The target was a putative restriction endonuclease domain-containing protein from Pseudonocardia.

Target sequence: MSPSPGSPHRKLSFRLCYLFERARPDDLDVFEAVNVRLGPDRILIPDLAVVDAGPGIDPDAVVWEARHVRLVVGINTAIDRANRQSTADQVKPALYAAAGIGHLLRIDLTAAGPDATGYALRDGRWVETARARPGEELVLDAPVPLTTNLAALLAARRLPG

Starting minibinder sequence: EILEEDISKDAIPLPGMSSSAFFKSIDFDKYDPEFLEDKKGNLYVILLDKEGKIKQIYKFPAR

Every structure and binding outcome described here was computed rather than measured.

The first mutant changed K to D at position 24 and R to T at position 63 of the binder, and was expected to reduce affinity sharply. In the starting design, K24 reached from the second helix to form salt bridges with target E21 and D29 and a hydrogen bond to the backbone of target V30. The binder's terminal R63 only grazed target P5. The mutant could not be placed reliably on the target, so there were no new contacts to inspect. An aspartate facing acidic side chains seemed the likelier culprit, and the starting design remained the running best.

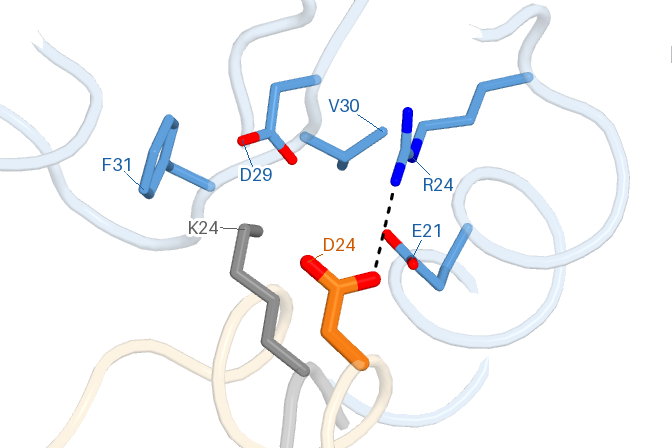
K to D at position 24 is shown near target E21, D29 and V30, with the old side chain gray, the new one orange and target residues blue. In every panel, a dashed line is a polar contact in that particular model; the text counts only contacts that most of the models share.

Replacing F with L at position 23 and E with F at position 34 was also expected to reduce affinity greatly. Binder F23, on the second helix, had rested against target F14, C17, Y18 and E21, while E34, on the first strand, had formed a salt bridge with target R157. No dependable binding mode emerged. Leucine lacks the broad face of a phenyl ring and phenylalanine cannot form a salt bridge, so either replacement could have been responsible.

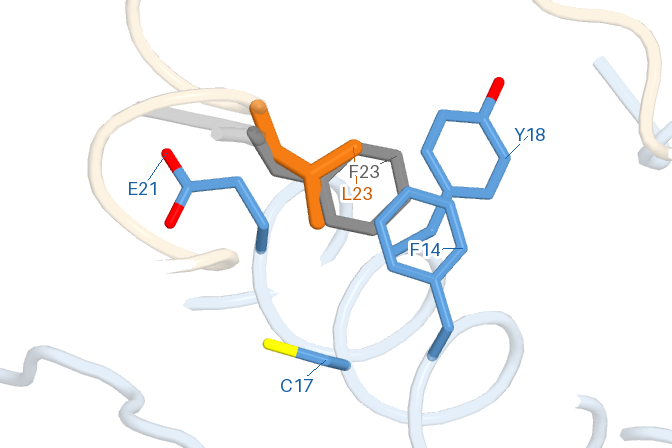
F to L at position 23 is shown with target F14, C17, Y18 and E21.

A steep fall in expected affinity followed from F to T at position 23 with E to K at position 37. This complex was too uncertain to read. Small, polar threonine was probably a poor substitute for a ring lying against target F14 and Y18. Binder E37, on the first strand, had made a backbone-to-backbone hydrogen bond with target R157. Lysine could in principle keep that bond, but it brought positive charge toward a basic part of the target.

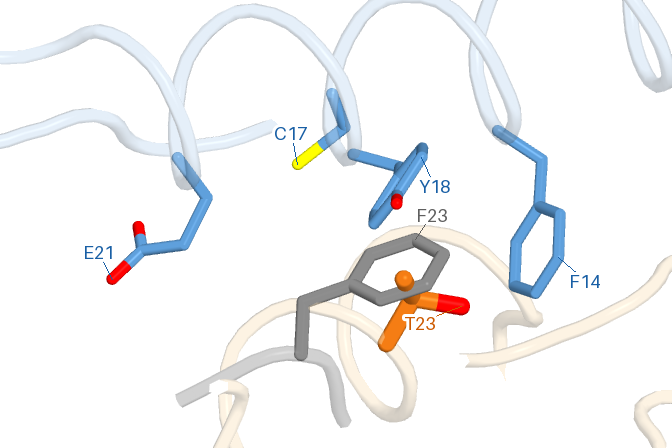
Target F14, C17, Y18 and E21 surround the replacement of F by T at position 23.

The next mutant combined S to D at position 20 with K to S at position 24, and was expected to bind far more weakly. On the binder's second helix, S20 had touched target F31 and hydrogen-bonded to the backbone of target E32. With no trustworthy model of the mutant complex, I could only infer that aspartate was unwelcome so near that glutamate, or that a short, neutral serine could not replace the lysine's salt bridges.

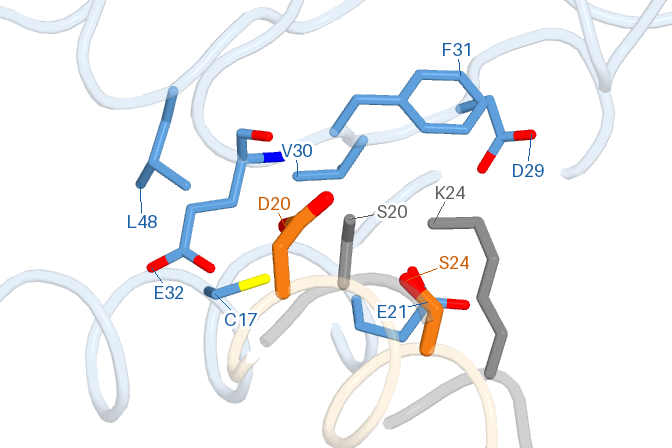
S to D at position 20 and K to S at position 24 appear beside target E21, D29, V30, F31 and E32.

Together, K to Y at position 24 and E to Q at position 37 were expected to reduce affinity severely. The binder again found no well-defined seat. Glutamine is close to glutamate in shape and need not disturb a backbone bond to target R157, so suspicion fell mainly on the tyrosine, which offered bulk but no positive charge to target E21 and D29. The starting design was still the running best.

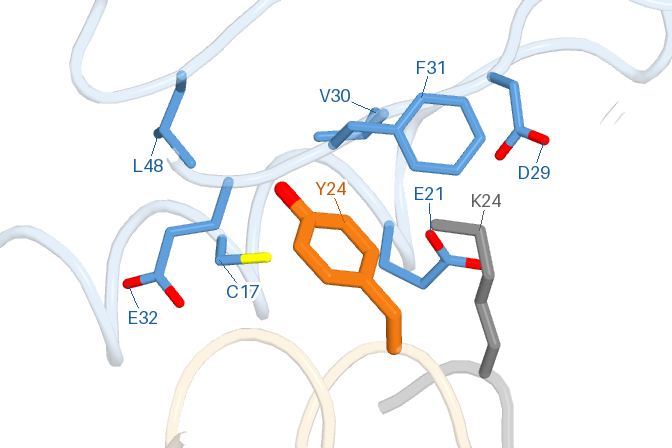
K to Y at position 24 is drawn with target E21, D29, V30 and F31.

The mutant with E to D at position 4 and F to Y at position 28 was expected to enhance affinity. Position 4, in the binder's first helix, had no persistent target contact before or after. In the loop following the second helix, F28 had lain against target Y18, E21 and R22, and the tyrosine stayed against Y18 and R22. A ring bearing a hydroxyl may have suited this partly polar surface, although its effect was not isolated.

Elsewhere, binder E1 met target R157 and binder L14 met target F14. Binder S20 moved its hydrogen bond from the backbone of target E32 to that of V30, and binder S19 lost its contact with target C17 and its backbone hydrogen bond to target E32. Both replacements were carried forward in the new running best.

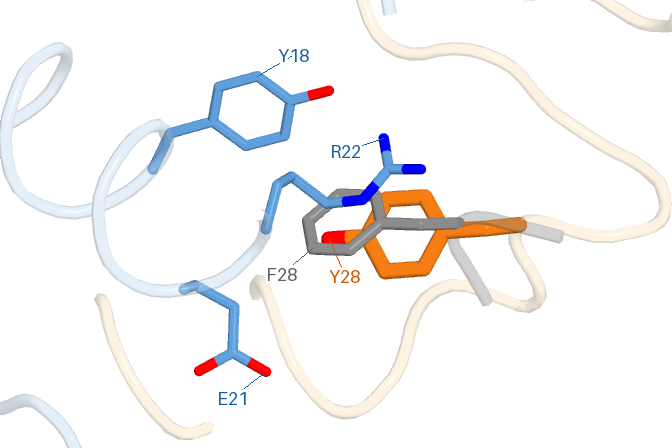
F to Y at position 28 is shown beside target Y18, E21 and R22.

On that background, F to K at position 35 and D to N at position 38 were expected to reduce affinity markedly. Both sat on the binder's first strand, where F35 had nestled among target F14, R15, Y18 and L159, and D38 had merely brushed target R157. The mutant's placement was unreliable, but putting a charged lysine into a largely hydrophobic site beside an arginine was the more plausible cause. Neither replacement was kept.

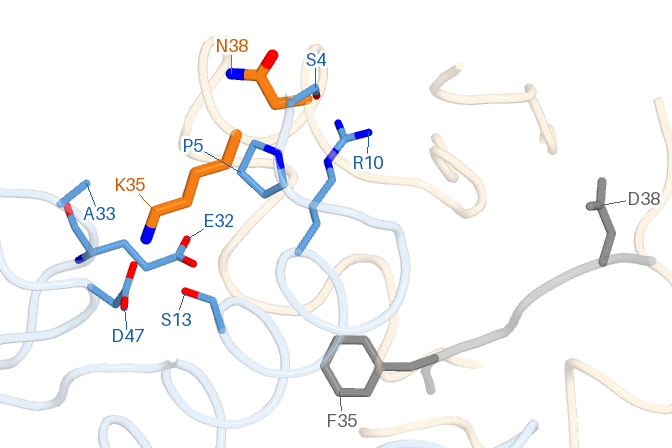
F to K at position 35 and D to N at position 38 are shown with target residues including P5, R10, S13 and E32.

Expected affinity rose with S to A at position 19 and E to D at position 37. Binder S19, on the second helix, had contacted target F14 and E32 and hydrogen-bonded to the latter. Alanine gave up that bond but kept both neighbors and added target C17, a reasonable setting for a methyl group. In the running best, binder E37 had formed a salt bridge with target K11, whereas the shorter aspartate paired with target K11, R15 and R158, apparently placing its charge better within this basic cluster.

Hydrogen bonds also formed from binder S20 and K24 to the backbones of target E32 and V30, respectively, and between the backbone of binder G41 and target R10. Binder L14 let go of target F14, as did binder F60 of target R10. The pair entered the running best, with the credit unresolved between them.

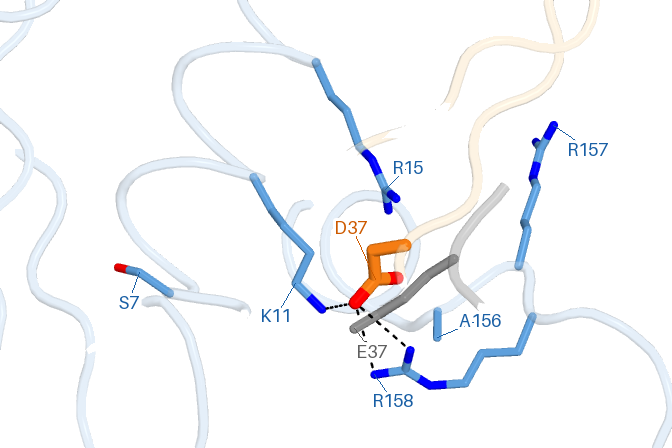
E to D at position 37 appears among target K11, R15, R157 and R158.

Changing L to T at position 3 and D to E at position 29 left expected affinity essentially unchanged. Binder L3 had only skimmed target L159, and threonine made no lasting contact, nor did either acid at binder position 29. Binder D38 picked up a contact with target L159 without evident benefit. These loop replacements seemed peripheral, and neither was retained.

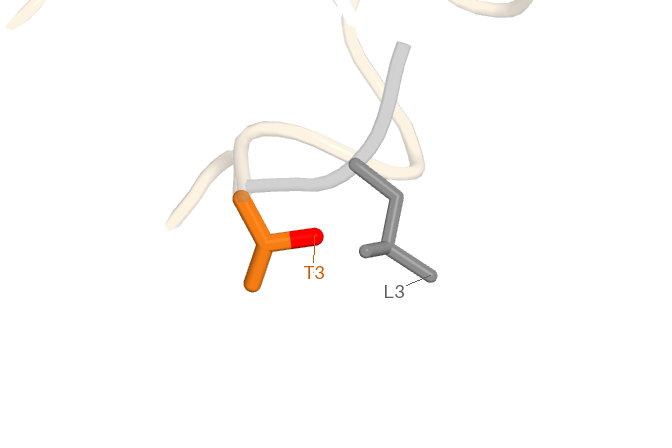
L to T at position 3 is shown with no target residue near enough to draw.

The mutant carrying K to Y at position 24 and F to I at position 35 was expected to reduce affinity drastically, and the running best stood. No credible arrangement of the complex was obtained. The binder had given up both the lysine that paired with target E21 and D29 and the ring that lay against target F14, R15 and Y18. Isoleucine is hydrophobic but differently shaped, and its own cost could not be separated from that of the tyrosine.

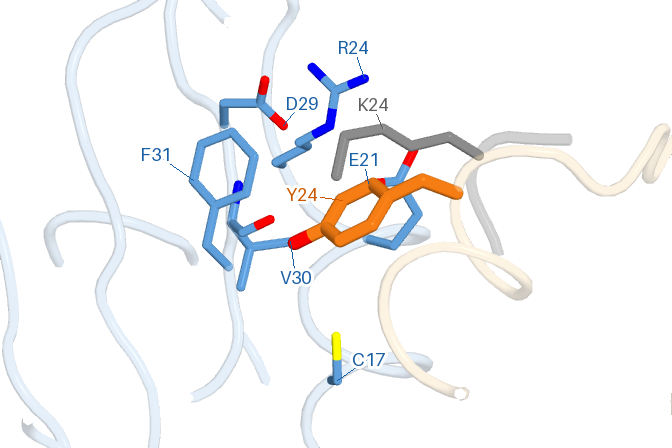
Target E21, D29, V30 and F31 are drawn around K to Y at position 24.

No appreciable change in affinity was expected from I to L at position 2 with L to S at position 3. Apart from the glancing approach of binder L3 to target L159, neither the old nor the new residues engaged the target steadily. That probably explained why even a polar replacement was tolerated here. The running best stayed as it was.

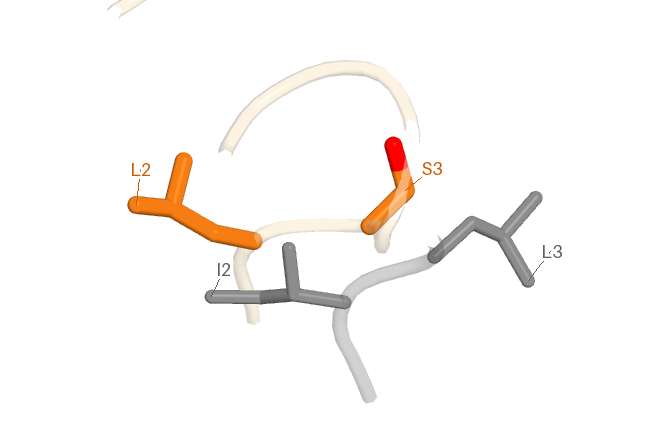
I to L at position 2 and L to S at position 3 are shown without any nearby target residue.

At the other end of the binder, A to I at position 62 and R to L at position 63 were expected to reduce affinity. A62 had scarcely reached target R10, while isoleucine leaned on both R10 and K11. Binder R63 had held its positive charge near target R10, and leucine just grazed target S4. More packing and less repulsion sounded helpful, so the local contacts did not explain the result. The cost may have arisen elsewhere: binder A19 lost target C17, binder S20 lost its bond to the backbone of target E32, and binder D37 lost its salt bridge to target R15. The pair was dropped.

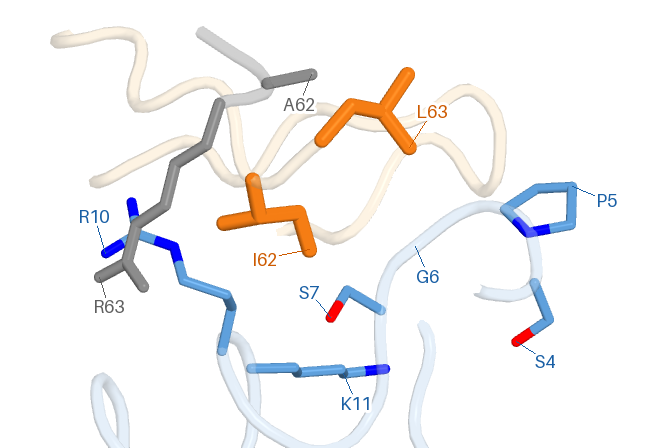
A to I at position 62 and R to L at position 63 appear with target S4, P5, R10 and K11.

With S to M at position 8 and L to H at position 48, the binder was expected to gain affinity. Position 8, in the first helix, made no sustained contact in either form. L48, on the second strand, had made none either, but histidine lay against target R158 and hydrogen-bonded to it, as a flat ring with an accepting nitrogen can. Binder F35 also gained target L159, and binder R63 formed a salt bridge with target E32. Histidine offered the more direct explanation, though it was never tested alone, and this mutant became the running best.

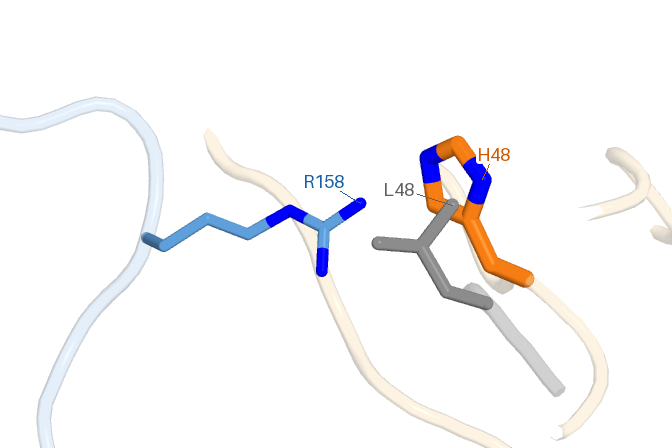
L to H at position 48 is shown next to target R158.

A large reduction in affinity was expected for E to R at position 34 with G to L at position 41. Binder E34 had lain along target R157 and R158, forming a salt bridge with R157, and G41, on the second strand, had bonded through its backbone to target R10. The mutant had no convincing docked position and was not kept. Arginine could have been repelled by the target's arginines, while leucine could have crowded or distorted a backbone suited to glycine.

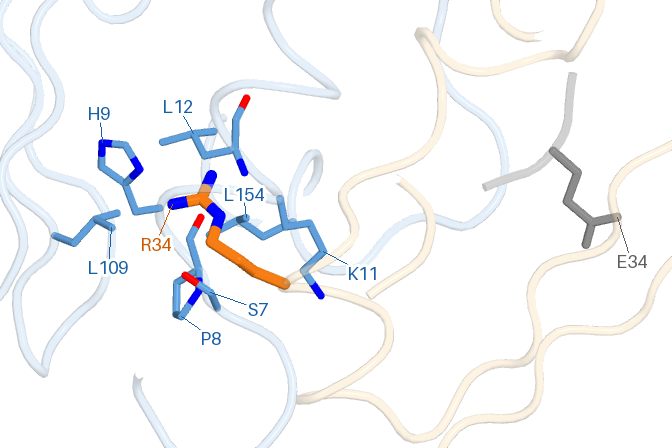
E to R at position 34 is shown with target residues including S7, P8, H9 and K11.

The combination of F to I at position 23 and R to L at position 63 was expected to reduce affinity, leaving the running best in place. Isoleucine still reached target F14, C17, Y18 and E21, though perhaps less snugly than the ring. Leucine stayed against target R10 but forfeited the salt bridge to target E32. Meanwhile, binder A19 lost target C17 and binder K24 gained target F31. Both edited positions had figured in earlier losses, so neither could be singled out.

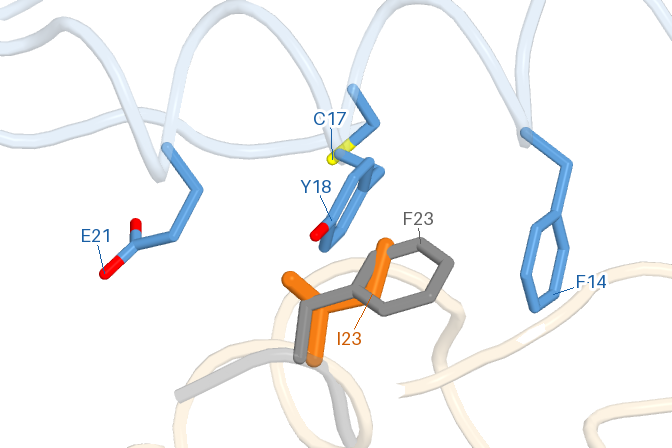
F to I at position 23 is drawn against target F14, C17, Y18 and E21.

Changing F to V at position 23 and Y to E at position 28 was expected to reduce affinity heavily. Valine kept target Y18 and E21 but no longer reached F14 or C17. Glutamate touched and hydrogen-bonded to target Y18, yet lost the tyrosine's contact with target R22 despite its complementary charge. The binder shifted, and a salt bridge between its D4 and target R157 disappeared. Removing both rings probably left too little surface to hold it in place, and the mutant was set aside.

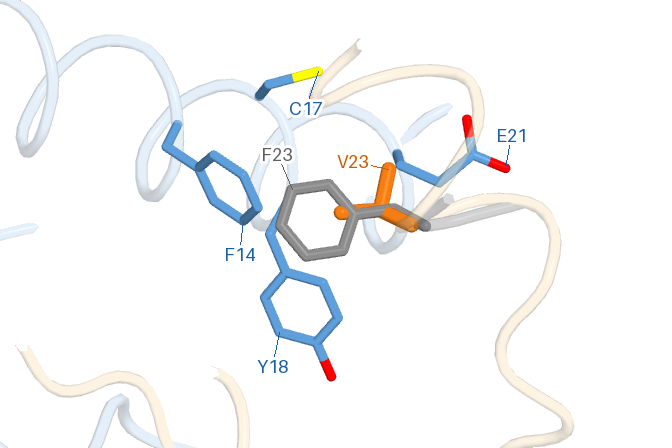
F to V at position 23 appears with target F14, C17, Y18 and E21.

The mutant with P to Q at position 33 and E to D at position 34 was expected to have much lower affinity than the running best. Glutamine preserved the proline's contact with target Y18 and added a hydrogen bond. Aspartate kept the salt bridge to target R157 but lost the glutamate's packing against R157 and R158, and binder F35 parted from target L159. These modest changes only partly explained so large a loss. Proline's rigidity or glutamate's reach may have helped to position the first strand.

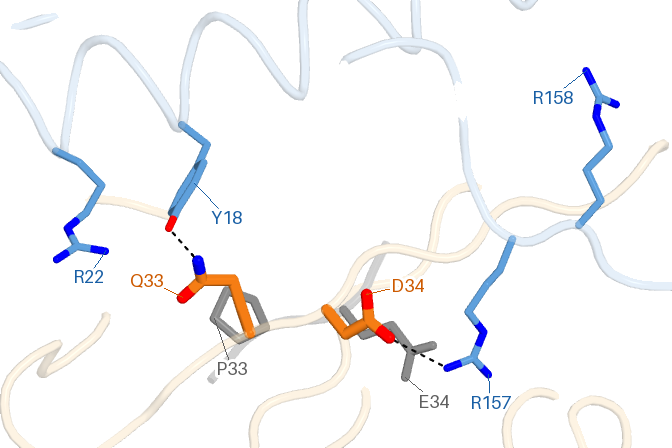
P to Q at position 33 and E to D at position 34 are shown with target Y18, R22, R157 and R158.

The best design overall therefore carried E to D at position 4, S to M at position 8, S to A at position 19, F to Y at position 28, E to D at position 37 and L to H at position 48. Its interface was predicted with confidence, and it was expected to bind far more strongly than the starting design.

Final sequence: EILDEDIMKDAIPLPGMSASAFFKSIDYDKYDPEFLDDKKGNLYVILHDKEGKIKQIYKFPAR

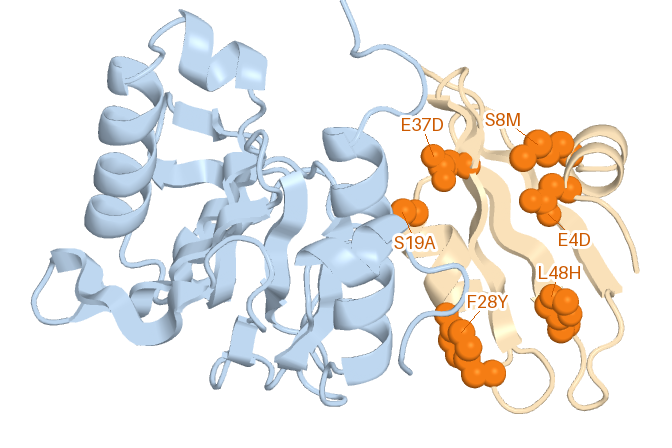
The whole final complex is shown with the target pale blue, the binder pale orange and the side chains that differ from the start as orange spheres.

Since replacements always came in pairs, the preferences at single positions remained inferences. The predictions favored an aromatic center, with binder F23 and F35 covering target F14 and Y18, supported by a small A19, hydrophobic L43, V45 and F60, and Y28 against target Y18 and R22. Around it they favored matched charges: lysine at binder position 24 for target E21 and D29, glutamate at 34 for target R157, and aspartate at 37 for target K11 and R15. The favored design also kept serine at 20 for the backbone of target E32 and proline at 33 against target Y18, and offered histidine at 48 to target R158.

Binder positions 2, 3 and 29 appeared indifferent to the replacements tried. What the predictions disfavored was any mutant that removed the ring at 23 or 35, the positive charge at 24 or the arginine at 63, or that shortened, neutralized or reversed the acid at 34.